# Designing a minibinder for a TerB family protein

The target is a TerB family tellurite resistance protein from a Bacteroidales bacterium.

Target sequence: MNDISMVELEKHLRLKARKEEIHKLEAFVEKVCDQFNIYHSYFGNILFSVSEAFEFAISEKGDRLKYIDVYFESRPHGLVFKVSLSDRFLEIAALFQDDVDKALEAEEISDSERSMVMIRMLSDEVNFDAKTELMEMVFYITSINQHLTRERIRLLDEYFEKINIKKPA

Starting binder: SFVESININDLAEAAKTNPAAKRLLKLLVIFLEDQKENRKRYSKDDDDVKIREKAYDDLIKRVKELL

All structures and binding effects here are model predictions, and experiments might show otherwise.

## The binder's N-terminal region and central helix

Problem 1. May I ask whether Ile6→Gln/Ala14→Leu is bad news for predicted binding?

Solution. No, it is good news, and this variant becomes the reference, the design on which trials build until one improves on it. In helix 1, binder Ile6 lies against target Val100 and forms a backbone hydrogen bond with target Arg120. The pose shifts: Gln6 bonds through its backbone to target Asp124, while binder Ser5, Asn7 and Ile8 engage target Asp124, Arg120 and Leu122, respectively. Neither Ala14 nor Leu14 makes a lasting contact. The new polar network may explain the gain, though neither substitution is tested alone.

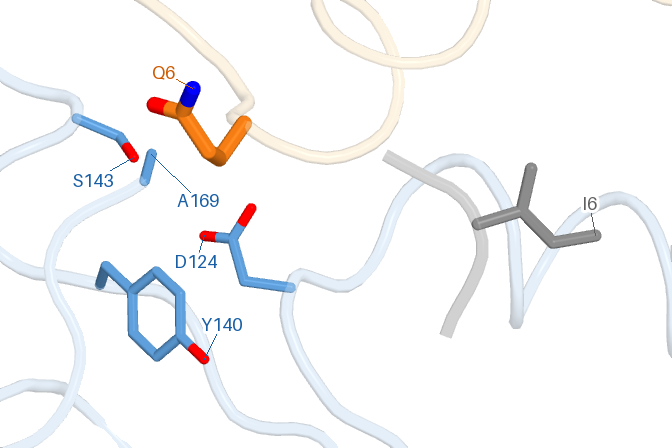
Ile6→Gln near target Asp124 and Tyr140, with the old side chain gray, the new one orange and target residues blue. The close-ups each come from a single predicted structure, whose polar contacts are dashed; the text counts only contacts that most of the models share.

Problem 2. Does Arg23→Trp/Arg39→Ser render the binder less effective at binding the target?

Solution. Yes, it is predicted to be far less effective, so the reference stays. In helix 2, binder Arg39 forms salt bridges with target Glu52 and Glu55. Short, neutral Ser39 instead hydrogen-bonds to target Glu26 in a shifted pose. Binder Arg23 only grazes the target, and Trp23 finds no steady partner. The lost charge pairing is one plausible cost.

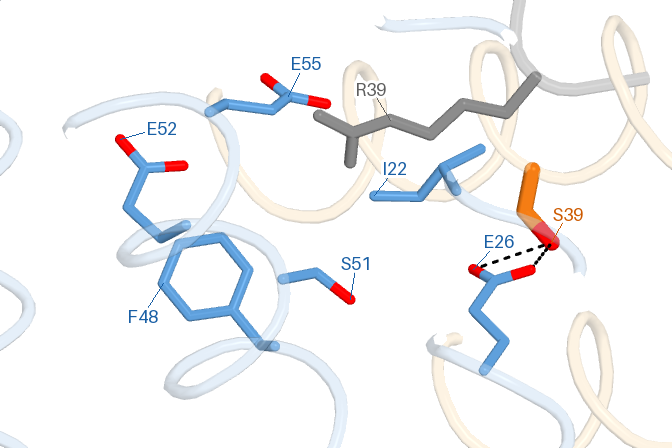
Arg39→Ser beside target Glu26, Glu52 and Glu55.

Problem 3. If the binder carried Ser5→Glu/Gln6→Leu/Ala55→Gly, would its binding get stronger?

Solution. No, predicted binding weakens greatly. Binder Ser5 hydrogen-bonds to target Asp124, whereas Glu5 sits near target Glu125 and probably repels it. As the pose shifts, the backbone bond from binder position 6 moves from target Asp124 to Met121. Gly55 loses alanine's packing against target Phe43 and may also loosen the binder's third helix.

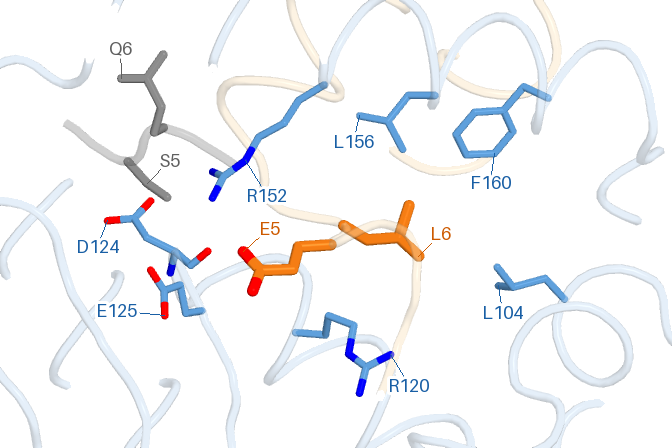
Ser5→Glu/Gln6→Leu with target Arg120, Asp124 and Glu125.

Problem 4. Is Asn7→Asp/Ile8→Tyr bad news for binding?

Solution. Yes, the prediction is very bad news. Binder Asn7 hydrogen-bonds to the backbone of target Arg120 and Ser123, and binder Ile8 rests on target Leu122. The variant cannot be placed reliably, so any explanation is tentative: aspartate lacks asparagine's side-chain hydrogen-bond donor, and tyrosine may be too bulky.

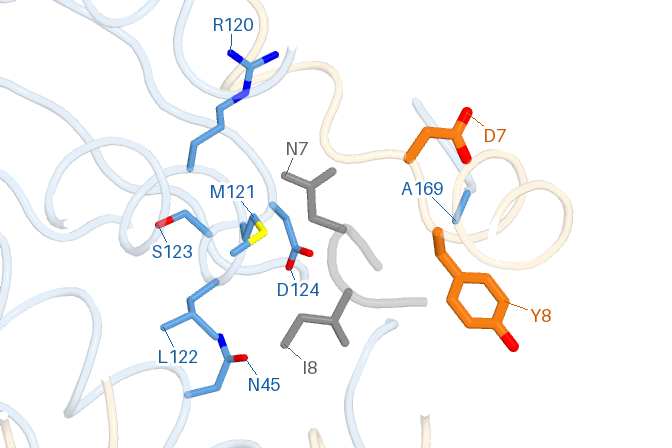
Asn7→Asp/Ile8→Tyr overlaid on the reference pose, with target Arg120, Leu122 and Ser123.

Problem 5. Does Ile8→Tyr/Arg23→Tyr make the binder less effective?

Solution. Yes, much less effective in the model. Binder Tyr8 trades isoleucine's contact with target Leu122 for hydrogen bonds to target Ser41 and Asn45, while binder Tyr23 holds nothing steadily. The pose shifts, and binder residues 5 to 7 lose bonds to target Asp124 and Arg120. Accommodating the ring at position 8 may cost more than its new bonds repay.

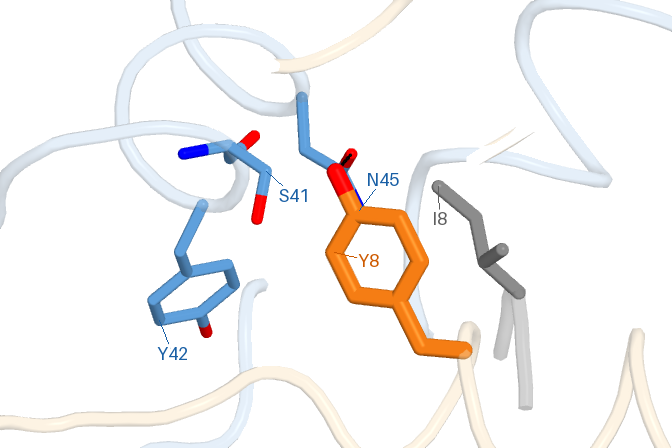
Ile8→Tyr beside target Ser41, Tyr42 and Asn45.

## The faces of the binder's three helices

Problem 6. With Leu28→Gln/Leu59→Ile, would binding get stronger?

Solution. No, it is expected to weaken sharply. Binder Leu28 nestles against target Met118 and Met121, and binder Leu59 against target Gly44, Asn45 and Leu122. No dependable pose emerges to show the cause. A polar amide may suit the methionines poorly, and isoleucine's branching near the backbone could disturb the fit of helix 3.

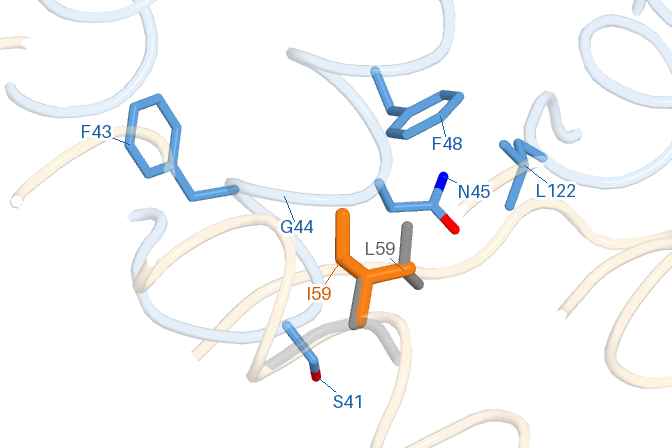
Leu59→Ile overlaid on the reference pose, with target Gly44, Asn45 and Leu122.

Problem 7. May I ask whether Ala21→Glu/Phe31→Trp/Arg39→Met is bad news for binding?

Solution. Yes, very bad news for computed binding. The binder adopts a different pose, with its Glu21 bonding to target Asn45. Binder Phe31 lies on target Arg114 and Met118, but Trp31 meets other target residues, including Leu104, Leu156 and Phe160. Binder Met39 loses arginine's salt bridges and has no steady contact. Extensive packing around one residue does not ensure a better interface overall.

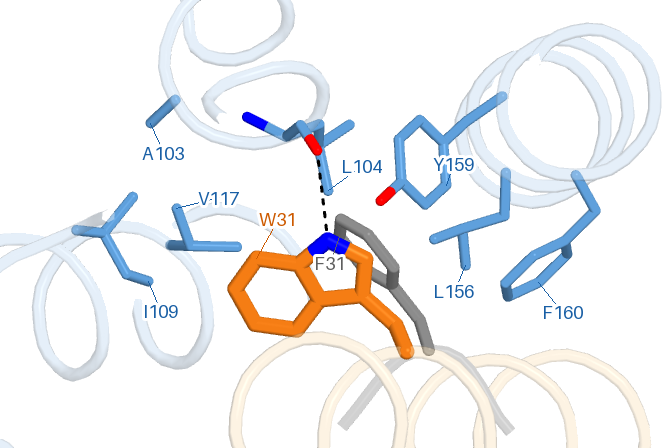
Phe31→Trp among target Leu104, Ile109, Leu156 and Phe160.

Problem 8. Does Ala20→Lys/Asp34→Glu/Tyr56→Leu render the binder less effective?

Solution. No, it is predicted to be more effective, and all three substitutions enter the reference. Where binder Ala20 touches target Leu104, the longer Lys20 reaches target Phe160 and bonds to its backbone and that of target Ile163. Binder Glu34 preserves the salt bridge to target Arg114, and binder Leu56 stays on target Phe48. In the shifted pose, binder Gln6 and Asp10 engage target Arg152, while binder Arg39 loses its bridge to target Glu52. Gripping the target's C-terminal helix may outweigh that loss, but no single substitution can be credited.

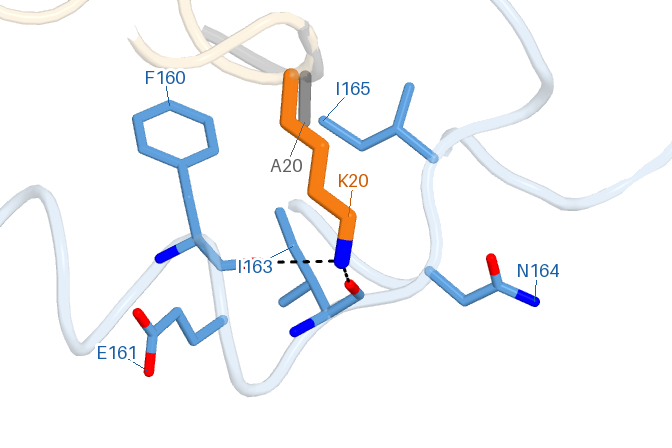
Ala20→Lys beside target Phe160, Ile163 and Asn164.

Problem 9. If the binder carried Leu32→Ala/Lys36→Glu, would it bind more strongly?

Solution. No, modelled binding becomes far weaker. In helix 2, binder Leu32 contacts target Phe48 and Met118, while binder Lys36 has no regular partner. The variant's placement is uncertain. Alanine probably leaves a gap in the hydrophobic packing, although the charge reversal could contribute.

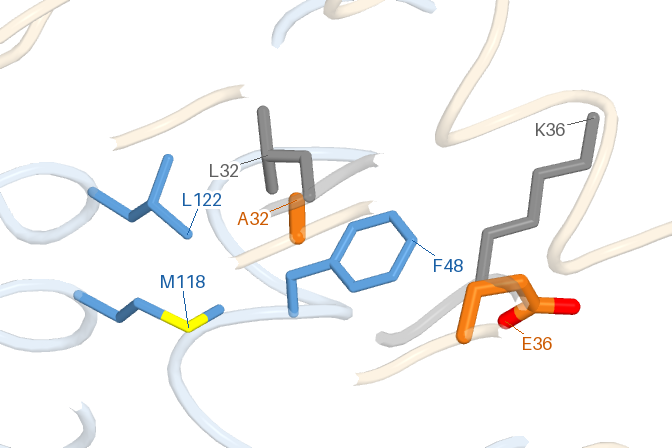
Leu32→Ala/Lys36→Glu with target Phe48, Met118 and Leu122.

Problem 10. Is Glu4→Ser/Asp10→Lys/Asp58→Glu bad news for binding?

Solution. Yes, predicted binding suffers badly. Binder Asp10 pairs with target Arg152 and touches target Ile153; Lys10 does neither, and the pose shifts. Binder Ser4 gives up only a glancing contact, and binder Glu58 keeps target His40 but loses target Ser41. Putting a positive charge in place of an arginine's partner is the likeliest cause.

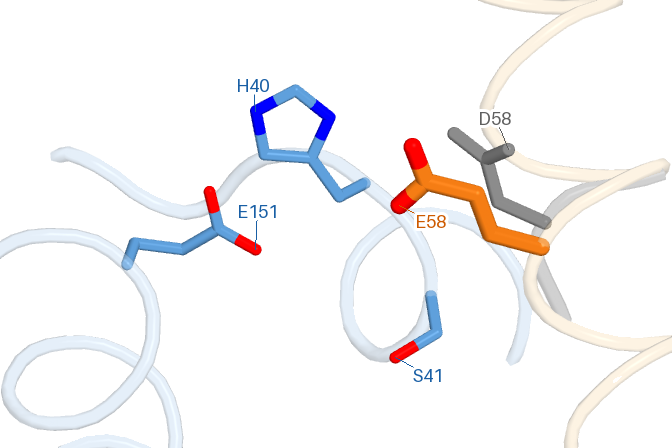
Asp58→Glu near target His40 and Ser41.

Problem 11. Does Lys20→Ile/Leu27→Trp/Arg52→Lys make the binder less effective?

Solution. Yes, far less effective by prediction. No trustworthy pose results, leaving only the old contacts as clues. Isoleucine cannot reproduce the side-chain bonds from binder Lys20 to the target backbone, and tryptophan adds bulk where binder Leu27 brushes target Leu104. Binder Arg52 bridges target Glu26 and Glu30, which lysine's smaller charged group may span less well.

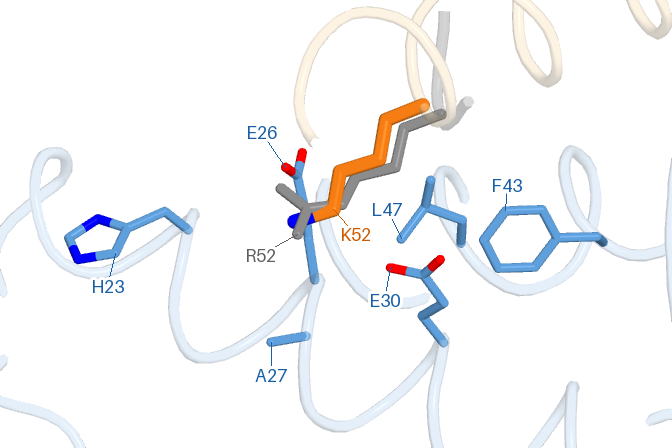
Arg52→Lys with target Glu26, Glu30 and Leu47.

Problem 12. Would Glu4→Ser/Ile8→Val/Arg23→Glu strengthen binding?

Solution. No, computed binding falls steeply. Binder Glu4 and Ile8 make only marginal contacts in this reference, but binder Arg23 bonds to the backbone of target Ile165 and lies along target Lys167 and Pro168. Glutamate cannot donate that bond. Since the variant has no reliable pose, the cause remains unsettled.

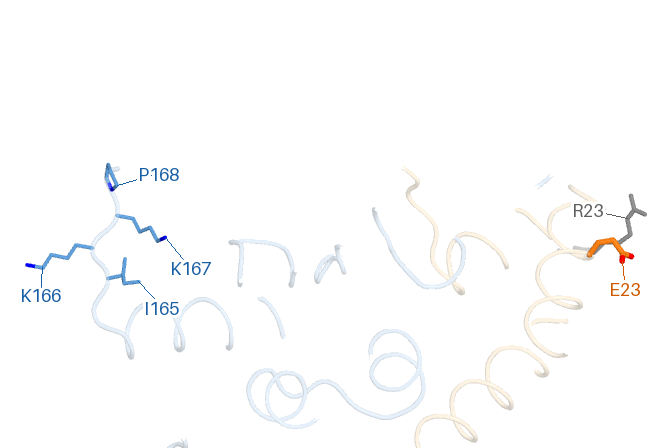
Arg23→Glu with target Ile165, Lys167 and Pro168.

## Around target Met118, Glu52 and Asp124

Problem 13. May I ask whether Val3→Pro/Phe31→Tyr/Leu32→Met is bad news for binding?

Solution. No, the prediction is good news, and this variant becomes the reference. Binder Pro3 retains target Tyr42 but drops target Ile141. Binder Tyr31 keeps the ring's contacts with target Ile109, Arg114, Val117 and Met118, and flexible binder Met32 still meets target Phe48 and Met118. Binder Gln35 gains packing against target Glu52 and Met118. The fit may be subtly better, but such similar contacts do not clearly explain the gain.

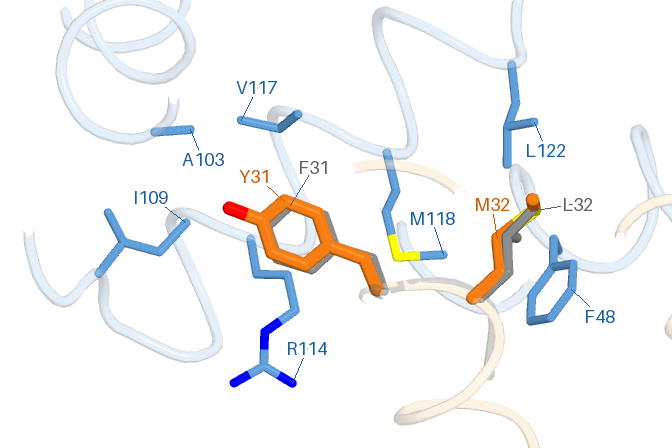
Phe31→Tyr/Leu32→Met among target Phe48, Ile109, Arg114 and Met118.

Problem 14. Does Ile8→Met/Tyr31→Trp/Gln35→Trp render the binder less effective?

Solution. Yes, it is modelled as less effective. Binder Met8 adds contact with target Met121, and binder Trp31 keeps tyrosine's partners. Binder Trp35 bonds to target Glu52 and Glu55 but loses glutamine's bond to target Arg114. The pose shifts, separating binder Pro3 from target Tyr42 and binder Gln6 from target Ile144 and Arg152. The added bulk may gain local contacts at the expense of distant ones.

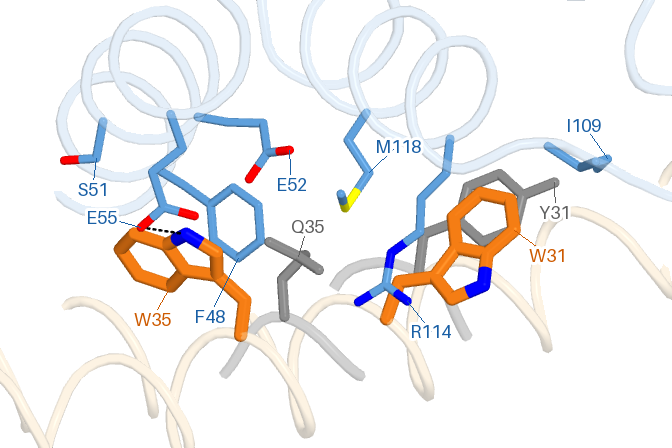
Tyr31→Trp/Gln35→Trp with target Phe48, Glu52, Glu55 and Arg114.

Problem 15. If the binder carried Phe2→Pro/Asn18→Asp/Gln35→Arg, would binding get stronger?

Solution. No, it is predicted to weaken instead. Binder Arg35 forms salt bridges with target Glu52 and Asp111, and binder position 2 stays unengaged. Binder Asp18, however, loses asparagine's hydrogen bond to target Asp157, perhaps through repulsion. Binder Asp10 also loses its bridge to target Arg152, and binder Leu11 leaves target Leu156. These losses along one target helix may outweigh the new bridges.

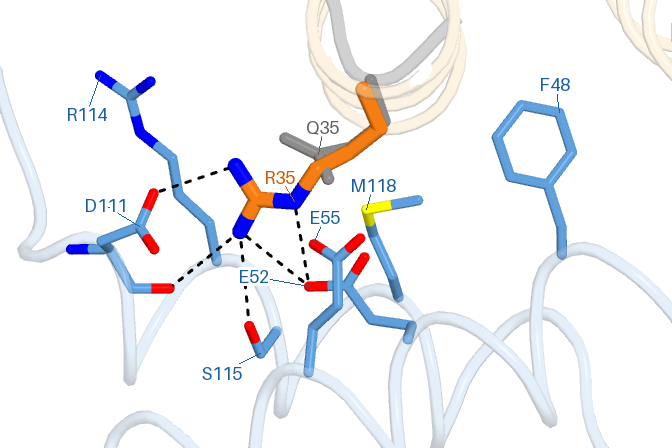
Gln35→Arg beside target Glu52, Asp111 and Ser115.

Problem 16. Is Leu25→Phe/Gln35→Leu/Leu59→Gln bad news for binding?

Solution. Yes, very bad news in the prediction. Without a credible pose, the reasons are conjecture. Binder Leu35 cannot make glutamine's hydrogen bonds to target Glu52 and Arg114, while binder Gln59 brings polarity where leucine covers target Gly44 and Phe48. Binder Phe25 enlarges a residue that only skims target Met121.

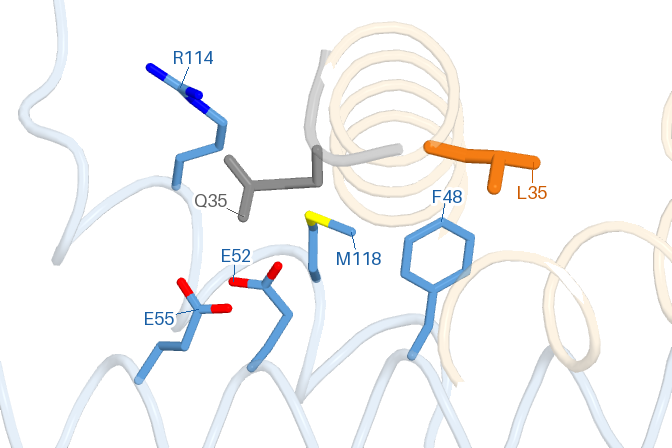
Gln35→Leu overlaid on the reference pose, with target Glu52, Arg114 and Met118.

Problem 17. Does Ser5→Glu/Asn7→Arg make the binder less effective?

Solution. Yes, it is expected to be less effective. Binder Glu5 loses serine's contacts with target Tyr42 and Asp124, possibly because the two acids repel. Binder Arg7 still bonds to the target backbone, but lacks asparagine's bond to target Arg152. Binder Gln6 also releases target Asp124 and Arg152, suggesting that this network prefers compact, neutral side chains at positions 5 and 7.

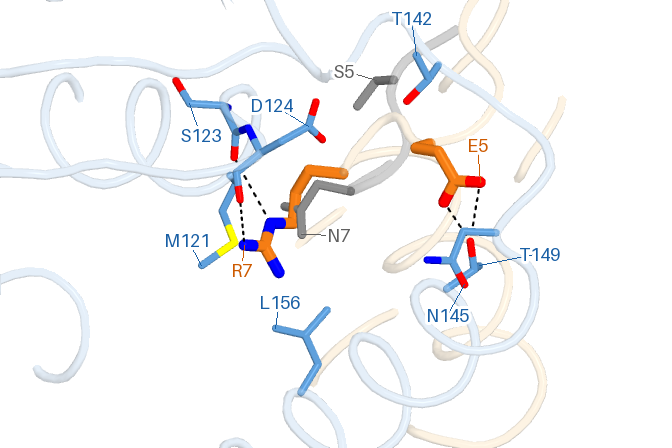
Ser5→Glu/Asn7→Arg near target Met121, Ser123 and Asp124.

## The whole interface

The best design comes from trial 13 and is predicted to bind far better than the start, with a confidently modelled interface. It carries Val3→Pro/Ile6→Gln/Ala14→Leu/Ala20→Lys/Phe31→Tyr/Leu32→Met/Asp34→Glu/Tyr56→Leu.

Final binder: SFPESQNINDLAELAKTNPKAKRLLKLLVIYMEEQKENRKRYSKDDDDVKIREKALDDLIKRVKELL

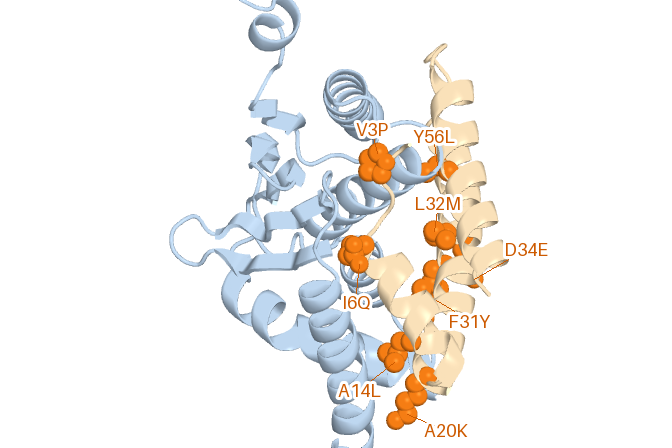
The final complex, with the target pale blue, the binder pale orange and side chains that differ from the start as orange spheres.

Every trial combines substitutions, so preferences at single positions are inferences. The predictions favor a hydrophobic center: binder Leu24, Leu28, Tyr31 and Met32 cover the target surface around Met118 and Met121, while binder Leu56 and Leu59 cover target Gly44 and Phe48. Binder Ile8 rests on target Leu122, and binder Leu11 and Leu14 meet target Leu156 and Phe160.

Around this center, they favor matched polar partners. Neutral binder Ser5, Gln6 and Asn7 gather at target Asp124, and binder Gln35 links target Glu52 and Arg114. Acids at binder positions 10 and 34 pair with target Arg152 and Arg114, respectively. Binder Arg52 pairs with target Glu26 and Glu30, and binder Lys20 reaches the backbone of target Phe160.

The predictions disfavor combinations that put acids at binder positions 5, 7 or 18, reverse the charge at 10, make 28 or 59 polar, shrink 32 or replace Gln35. They also disfavor those with tyrosine at 8 or tryptophan at 31, even when the larger ring gains contacts of its own.